# Substitutions in a minibinder against a Bifidobacterium MarR family regulator

The target was a MarR family transcriptional regulator from Bifidobacterium.

Target sequence: MGFEQEAVSELYASVCGNRSKMQREFTRGAHGEQFVLRELSIKGTQSPSQLAAALQTSSGRISTVLSALEKKGWVTRDIDPEDRRIIRVNLTDSGREQSRRMMDEMRSAICWIFSQMGERRTRAFVELLSEFTTYMSICHPGQPRPTAEQVSEAFAERDRRVAEHMPDGRARGDER

Starting binder sequence: DIEKEKNKAISILKKLEKIEKELKKKEKKDPDDEKVKSALKVVDFQIGLVLIEIYLLNYIAAVIYQ

Modelled complex:
Amino acid sequence: MGFEQEAVSELYASVCGNRSKMQREFTRGAHGEQFVLRELSIKGTQSPSQLAAALQTSSGRISTVLSALEKKGWVTRDIDPEDRRIIRVNLTDSGREQSRRMMDEMRSAICWIFSQMGERRTRAFVELLSEFTTYMSICHPGQPRPTAEQVSEAFAERDRRVAEHMPDGRARGDER
Amino acid sequence: DIEKEKNKAISILKKLEKIEKELKKKEKKDPDDEKVKSALKVVDFQIGLVLIEIYLLNYIAAVIYQ
């Protein structure tokens, strides 16, 4: 067995090895509450049916989420003055601040993760991901392998995209 | 947009969870079914990937679109 097949096995194990923990945290993390606060922060006042459709969930589940948010003082519900059958869900100032805090916590988490890996390994991880995805974009099962020229063109295009998006002052290494 | 892509990924996750439950029931009824074993390995990987996608979309939103 060559290192290529071993790497596939390790990739599988890496993706699957923490799946249960990630799934439990996603479920426990009040995804519905976080989603509703973000939706209201970005799009403004909405109805429960609009929120249920956006979250792709039942009216019963969204009602439970909205009740929890209302108890925390993060949203209010009132009747639409132009159509008494429509309930308006409003974000409070406290709910807006909670939404901002949730986003700050998310940013802090990813920054902490990269800080633990260190700058050198974080930059290497991003470069290797970029390289891997570049090869994936031109290597198609059932088709001939790309030529050396096709590989060179794909990486040249990738380098141009990276240079256009990089903050000034960072040298771009050229490796394969 | 990022919120739209997150909702799509969450929808896929829900479908995959349902498929996994059905496959696990089949596995209990016939533990030596190689097709079921293979399908479970694929679904396990797919769930892992979609969860990673959802987390990354959240991070991207928090860093870039702040």

All structures and effects on binding were computed predictions, and none was measured.

## 1. Tyr55→Ile and Ala62→Glu

Tyr55→Ile with Ala62→Glu, both in the binder's second helix, underperformed the starting design by a wide margin in silico. Tyr55 had lain against target Met22 and hydrogen-bonded to the target backbone at Met22 and Phe26, while Ala62 had nestled among target Met103, Met106 and Arg107.

The mutant could not be placed reliably on the target. Isoleucine lacks tyrosine's reach and hydroxyl, and glutamate adds bulk and charge near methionines, so either could have been responsible. The starting design remained the incumbent.

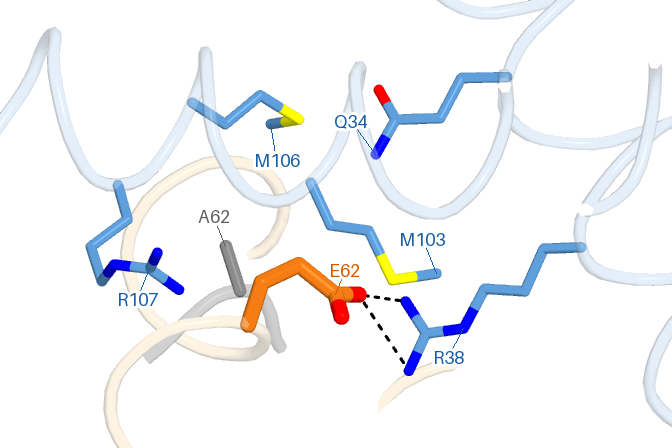
Ala62→Glu near target Met103, Met106 and Arg107, with the old side chain gray, the new one orange and target residues blue. Here and below, any dashes link polar atoms that lie close in one sampled model; the description keeps to bonds found in a majority of the models.

## 2. Ile47→Asp and Leu49→Ser

The second-helix pair Ile47→Asp and Leu49→Ser came out far behind in the prediction and was dropped. Ile47 had rested against target Arg19, and Leu49 against target Val15. Although aspartate can pair with arginine, no dependable binding geometry emerged. Trading hydrophobic side chains for short polar ones probably removed useful packing.

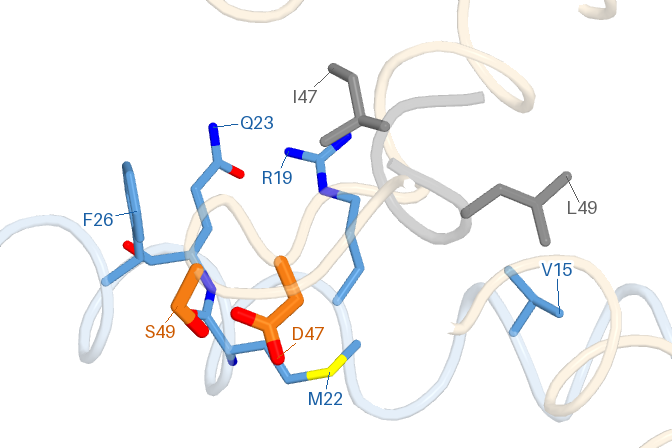
Ile47→Asp and Leu49→Ser, overlaid on the earlier design's pose near target Val15 and Arg19.

## 3. Ile54→Met and Val63→Ile

With Ile54→Met and Val63→Ile in the second helix, the mutant underperformed in silico and was set aside. Met54 kept the contact with target Phe26, and position 63 still only grazed target Arg107 and Ile110. Elsewhere, binder Glu3 lost its packing against target Arg38. These small differences did not clearly explain the result.

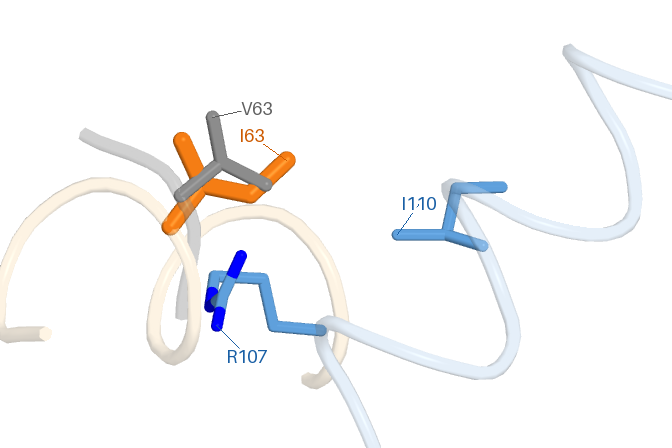
Val63→Ile beside target Arg107 and Ile110.

## 4. Glu3→Asp and Leu13→Ala

Glu3→Asp and Leu13→Ala, in the first helix, came out behind in the prediction, leaving the incumbent in place. Glu3 had lain along target Arg38 in a salt bridge, and Leu13 had touched target Phe26. Shorter side chains may have reached these partners less well, but the mutant's placement was too uncertain to tell.

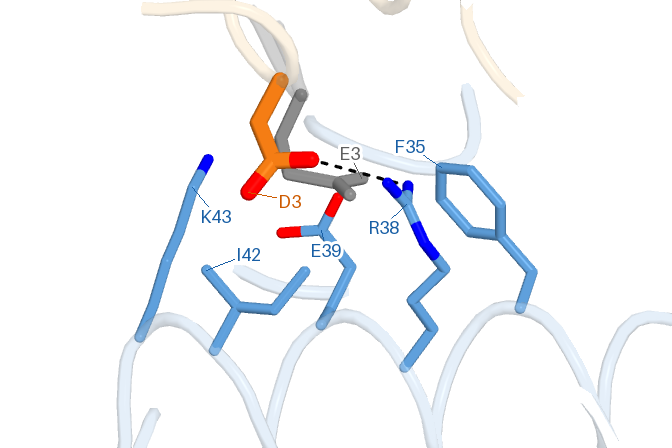
Glu3→Asp with target Phe35, Arg38 and Glu39.

## 5. Asn7→Phe and Tyr59→Phe

The mutant carrying Asn7→Phe and Tyr59→Phe underperformed in silico and was not kept. In the first helix, Asn7 had touched target Phe35 and hydrogen-bonded to the backbone of target Ala54. Phe7 gave up both interactions to lie along target Ala53 through Gln56. In the second helix, Phe59 retained target Ile110 but lost target Met106. The losses at either position could have accounted for the decline.

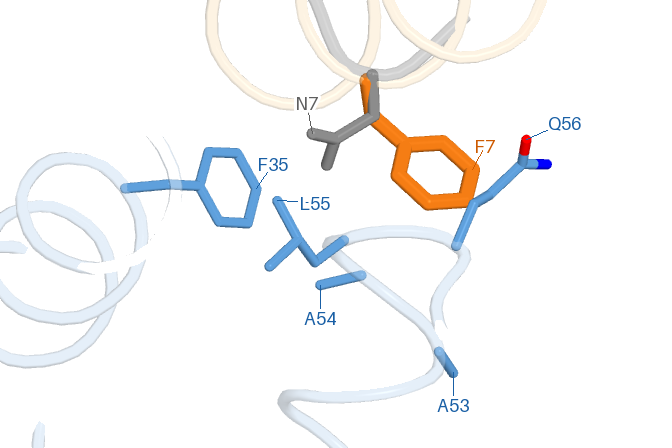
Asn7→Phe with target Phe35 and Ala53 through Gln56.

## 6. Asp44→Asn and Gly48→Ser

Together, Asp44→Asn and Gly48→Ser outperformed the starting design in silico, and this mutant became the incumbent. Asp44 had formed a salt bridge with target Arg19. Asn44 instead hydrogen-bonded to target Arg19 and Tyr12, while staying against target Cys16.

One turn along the second helix, Gly48 had only skimmed the target, whereas Ser48 settled against target Val15 and Cys16. Filling that small gap may have helped, as may an amide able to both donate and accept hydrogen bonds. Their contributions could not be separated.

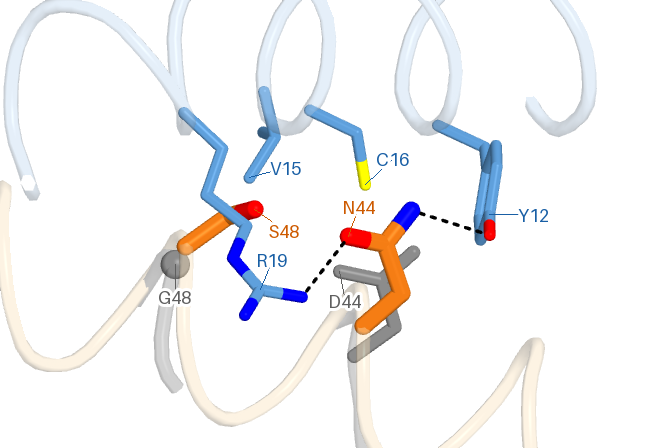
Asp44→Asn and Gly48→Ser facing target Tyr12, Val15, Cys16 and Arg19.

## 7. Lys6→Ile and Ser11→Lys

The first-helix substitutions Lys6→Ile and Ser11→Lys came out ahead in the prediction and were carried forward. Neither original residue had held a steady contact. Ile6 now brushed target Arg38, and the long Lys11 reached target Gln56, lying against it and hydrogen-bonding to its backbone.

Binder Tyr65 and Gln66 also gained packing against target Ile42 and Arg107, respectively, while binder Ala62 lost its packing against that arginine. The benefit plausibly came from a broader interface.

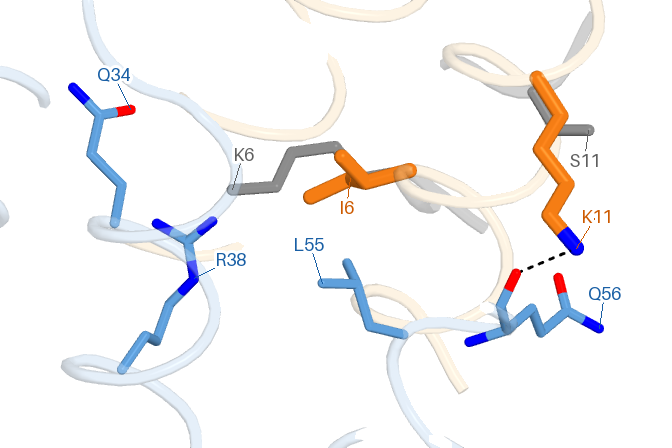
Lys6→Ile and Ser11→Lys near target Arg38, Leu55 and Gln56.

## 8. Asn44→His and Ala62→Arg

Asn44→His combined with Ala62→Arg fell far behind the incumbent in the prediction and was discarded. Asn44 had hydrogen-bonded to target Tyr12 and Arg19. Ala62 had touched target Met103 and bonded through its own backbone to target Arg107.

The mutant had no trustworthy placement. As in mutant 1, a long charged residue at 62 accompanied a large loss, suggesting limited room there, although neither mutant tested that position alone.

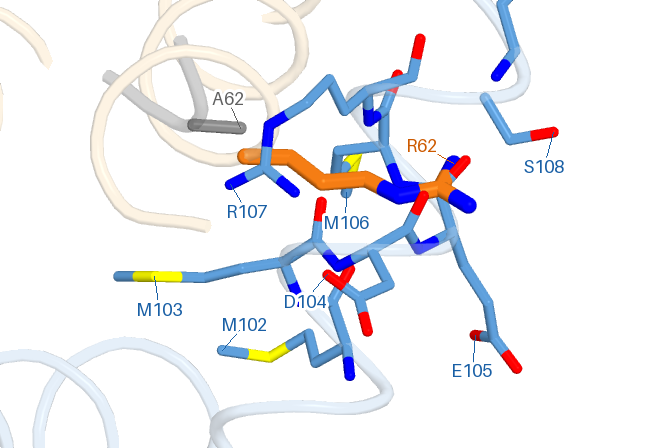
Ala62→Arg, overlaid on the earlier design's pose near target Met103, Met106 and Arg107.

## 9. Asp1→His, Glu3→Asp and Asn7→Leu

Asp1→His, Glu3→Asp and Asn7→Leu finished about level with the incumbent in silico and were not adopted. At the binder's N-terminus, His1 lost the salt bridge to target Lys43. Asp3 kept the bridge to target Arg38, shifted its packing to target Phe35 and no longer sat close to the like-charged target Glu39.

Leu7 still touched target Phe35 and Leu55 but lacked the hydrogen bond to target Ala54, and binder Gln66 lost its bond to target Arg107. Reduced repulsion may have offset the missing polar contacts.

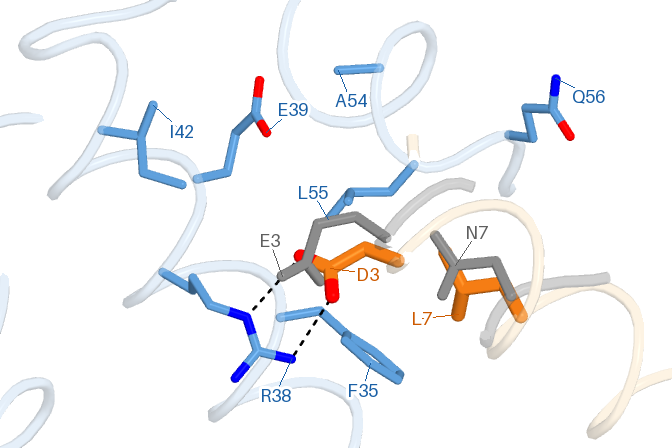
Asn7→Leu and Glu3→Asp with target Phe35, Arg38, Glu39 and Leu55.

## 10. Ile47→Ala and Gln66→Phe

The prediction was essentially unchanged by Ile47→Ala and Gln66→Phe, so the incumbent stayed. Ala47 still touched target Arg19, suggesting that a large side chain was unnecessary there. At the C-terminus, Phe66 exchanged a hydrogen bond with target Arg107 for packing against target Arg100, Met103 and Asp104.

Binder Leu51 gained contact with target Arg19 and Met22, while binder Leu13, Ile52 and Tyr65 lost target Phe26, Met22 and Ile42, respectively. Gains and losses apparently balanced.

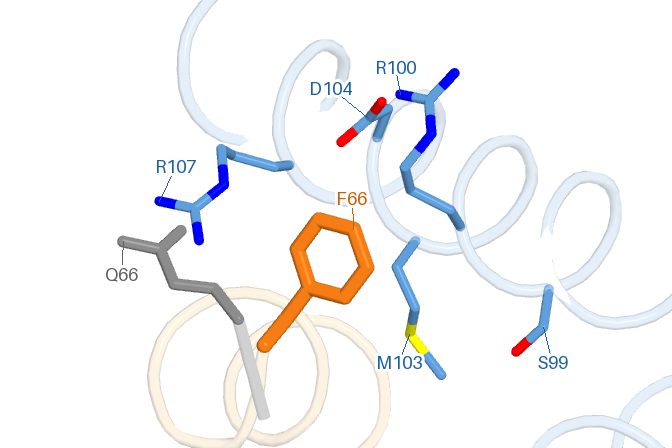
Gln66→Phe near target Arg100, Met103, Asp104 and Arg107.

## 11. Lys8→Gln and Ile52→Thr

Pairing Lys8→Gln with Ile52→Thr gave a mutant that underperformed in silico and was dropped. Position 8 made only glancing contact with target Gln56 before and after. In the second helix, Ile52 had fitted against target Val15 and Met22, but the smaller, more polar Thr52 scarcely reached the methionine. Lost hydrophobic packing was the likelier cause.

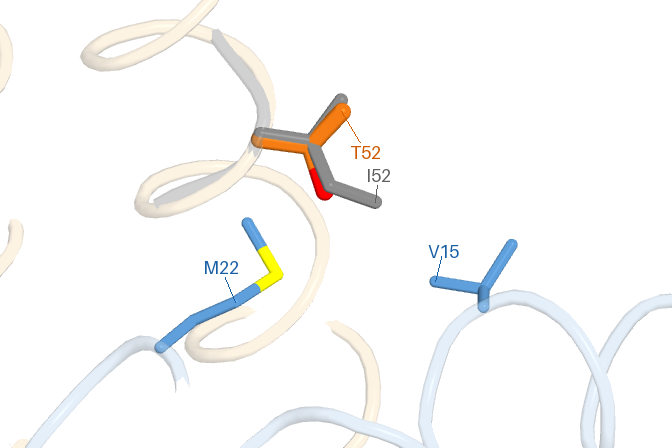
Ile52→Thr beside target Val15 and Met22.

## 12. Lys11→Gln and Val63→Ile

Lys11→Gln and Val63→Ile roughly tied with the incumbent in the prediction and were not retained. Gln11 stayed against target Gln56, its hydrogen bond moving to the backbone of target Leu55, so it seemed able to do lysine's job. Ile63 made fuller contact with target Arg107, and binder Glu3 gained target Ile42, without net benefit. The tolerance of Ile63 here hinted that Met54 had been the liability in mutant 3, although the backgrounds differed.

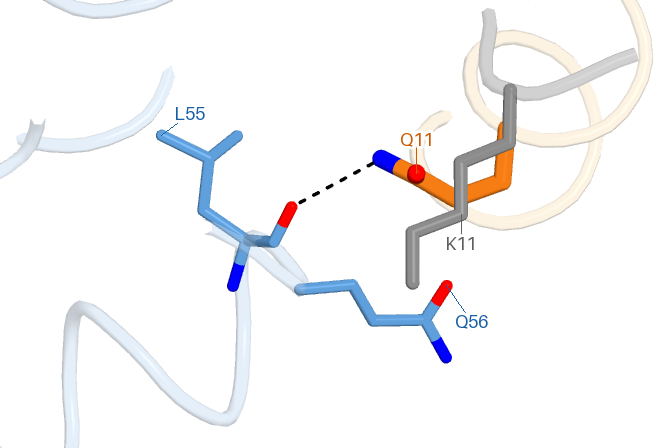
Lys11→Gln beside target Leu55 and Gln56.

## 13. Lys41→Ile, Phe45→Leu and Tyr65→Ile

The combination of Lys41→Ile, Phe45→Leu and Tyr65→Ile came out behind in the prediction, and the incumbent stood. Ile41 kept its backbone hydrogen bond to target Tyr12 and added packing there. Leu45 retained target Tyr12 and Cys16 but lost target Val15, which the broader phenylalanine ring had covered.

Near the C-terminus, Tyr65 had leaned on target Arg38 and Ile42, whereas Ile65 found no lasting partner. Losing either aromatic ring could have outweighed the added contact.

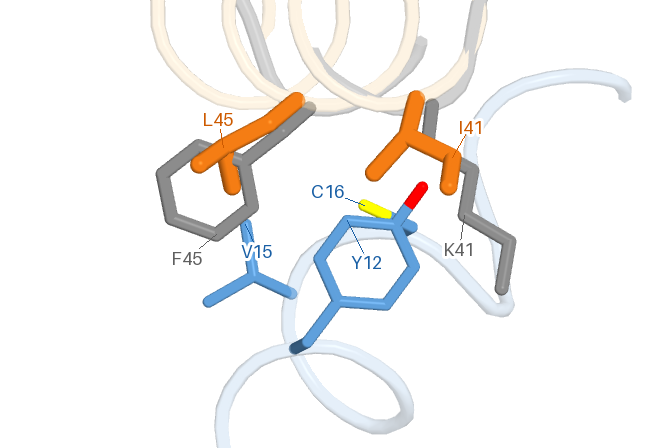
Phe45→Leu and Lys41→Ile with target Tyr12, Val15 and Cys16.

## 14. Glu3→Gln, Asn7→Ser and Glu17→Leu

Glu3→Gln, Asn7→Ser and Glu17→Leu, all in the first helix, outperformed the incumbent in silico and were carried forward. Glu3 had paired with target Arg38 at the price of sitting near target Glu39. Neutral Gln3 hydrogen-bonded to both, and to the backbone of target Phe35. Ser7 preserved asparagine's contacts and added hydrogen bonds to target Gln56 and the backbone of target Leu55.

Leu17 gave up a hydrogen bond to target Gln23, and binder Lys11 lost its bond to target Gln56. The new polar network and the relief of repulsion probably outweighed these losses, though no single substitution could be credited.

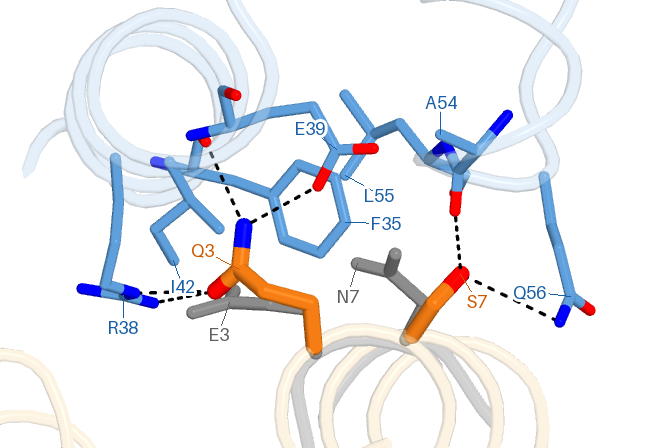
Asn7→Ser and Glu3→Gln with target Phe35, Arg38, Glu39 and Ala54 through Gln56.

## 15. Lys41→Ala, Ile52→Lys and Ile54→Gln

With Lys41→Ala, Ile52→Lys and Ile54→Gln in the second helix, the mutant underperformed heavily in silico and was discarded. Ala41 kept the backbone bond to target Tyr12, and Gln54 still touched target Phe26. Lys52 remained against target Val15 and Met22 and added hydrogen bonds to the target backbone at Val15 and Gly17.

Lost contacts therefore did not explain the result. More likely, burying a charge and an amide against hydrophobic surfaces cost more than the new bonds repaid.

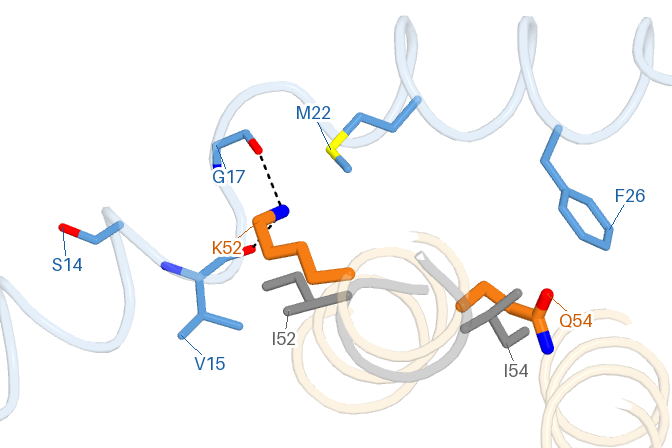
Ile52→Lys and Ile54→Gln with target Val15, Gly17, Met22 and Phe26.

## 16. Gln3→Glu and Ile47→Glu

Gln3→Glu and Ile47→Glu came out far behind in the prediction and were not kept. Glu3 regained its salt bridge to target Arg38, but lost glutamine's hydrogen bonds and again sat near target Glu39. Glu47 replaced packing against target Arg19 with a salt bridge.

Binder Ser7 lost packing against target Phe35 and Gln56, and binder Ile10 against target His31. New contacts from binder Lys14 to target Gln56 and binder Asn44 to target Arg19 did not compensate. Read alongside mutants 2 and 10, this suggested that position 47 suited nonpolar residues better than acidic ones.

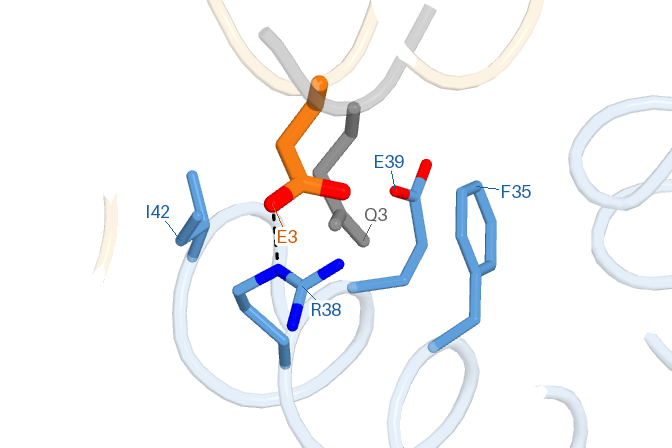
Gln3→Glu with target Phe35, Arg38, Glu39 and Ile42.

## The final design

Mutant 14 was the best overall and came out far ahead of the starting design in the prediction, with a confidently modelled interface. It carried Glu3→Gln, Lys6→Ile, Asn7→Ser, Ser11→Lys, Glu17→Leu, Asp44→Asn and Gly48→Ser.

Final binder sequence: DIQKEISKAIKILKKLLKIEKELKKKEKKDPDDEKVKSALKVVNFQISLVLIEIYLLNYIAAVIYQ

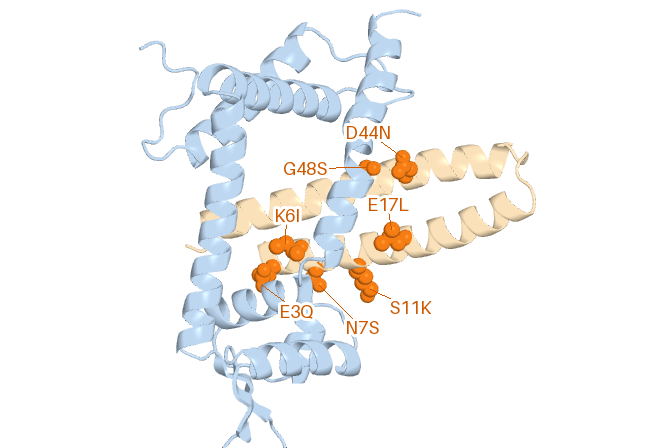
The whole final complex, with the target pale blue, the binder pale orange and side chains that differ from the start as orange spheres.

## What this target wanted from a binder

Because substitutions always came in groups, preferences at single positions remained inferences. The predictions favored a largely hydrophobic second helix, with aromatic Phe45 and aliphatic Leu49 and Ile52 around target Val15, and Leu51 and Ile54 against target Phe26. Binder Tyr55 bonded to the backbone of target Met22, while binder Tyr59 and a small Ala62 met target Met106.

Around that core, they favored neutral hydrogen-bonding side chains: Gln3 at the oppositely charged target Arg38 and Glu39, Ser7 at target Ala54 through Gln56, and Asn44 at target Tyr12 and Arg19. A small Ser48 suited target Val15 and Cys16, and either lysine or glutamine at binder position 11 reached target Gln56.

The predictions disfavored designs with acidic residues at binder position 47, polar or charged ones at 52 and 54, long charged ones at 62, or aliphatic replacements for the rings at 45, 55 and 65. New salt bridges or hydrogen bonds did not rescue designs that put charge into the hydrophobic core.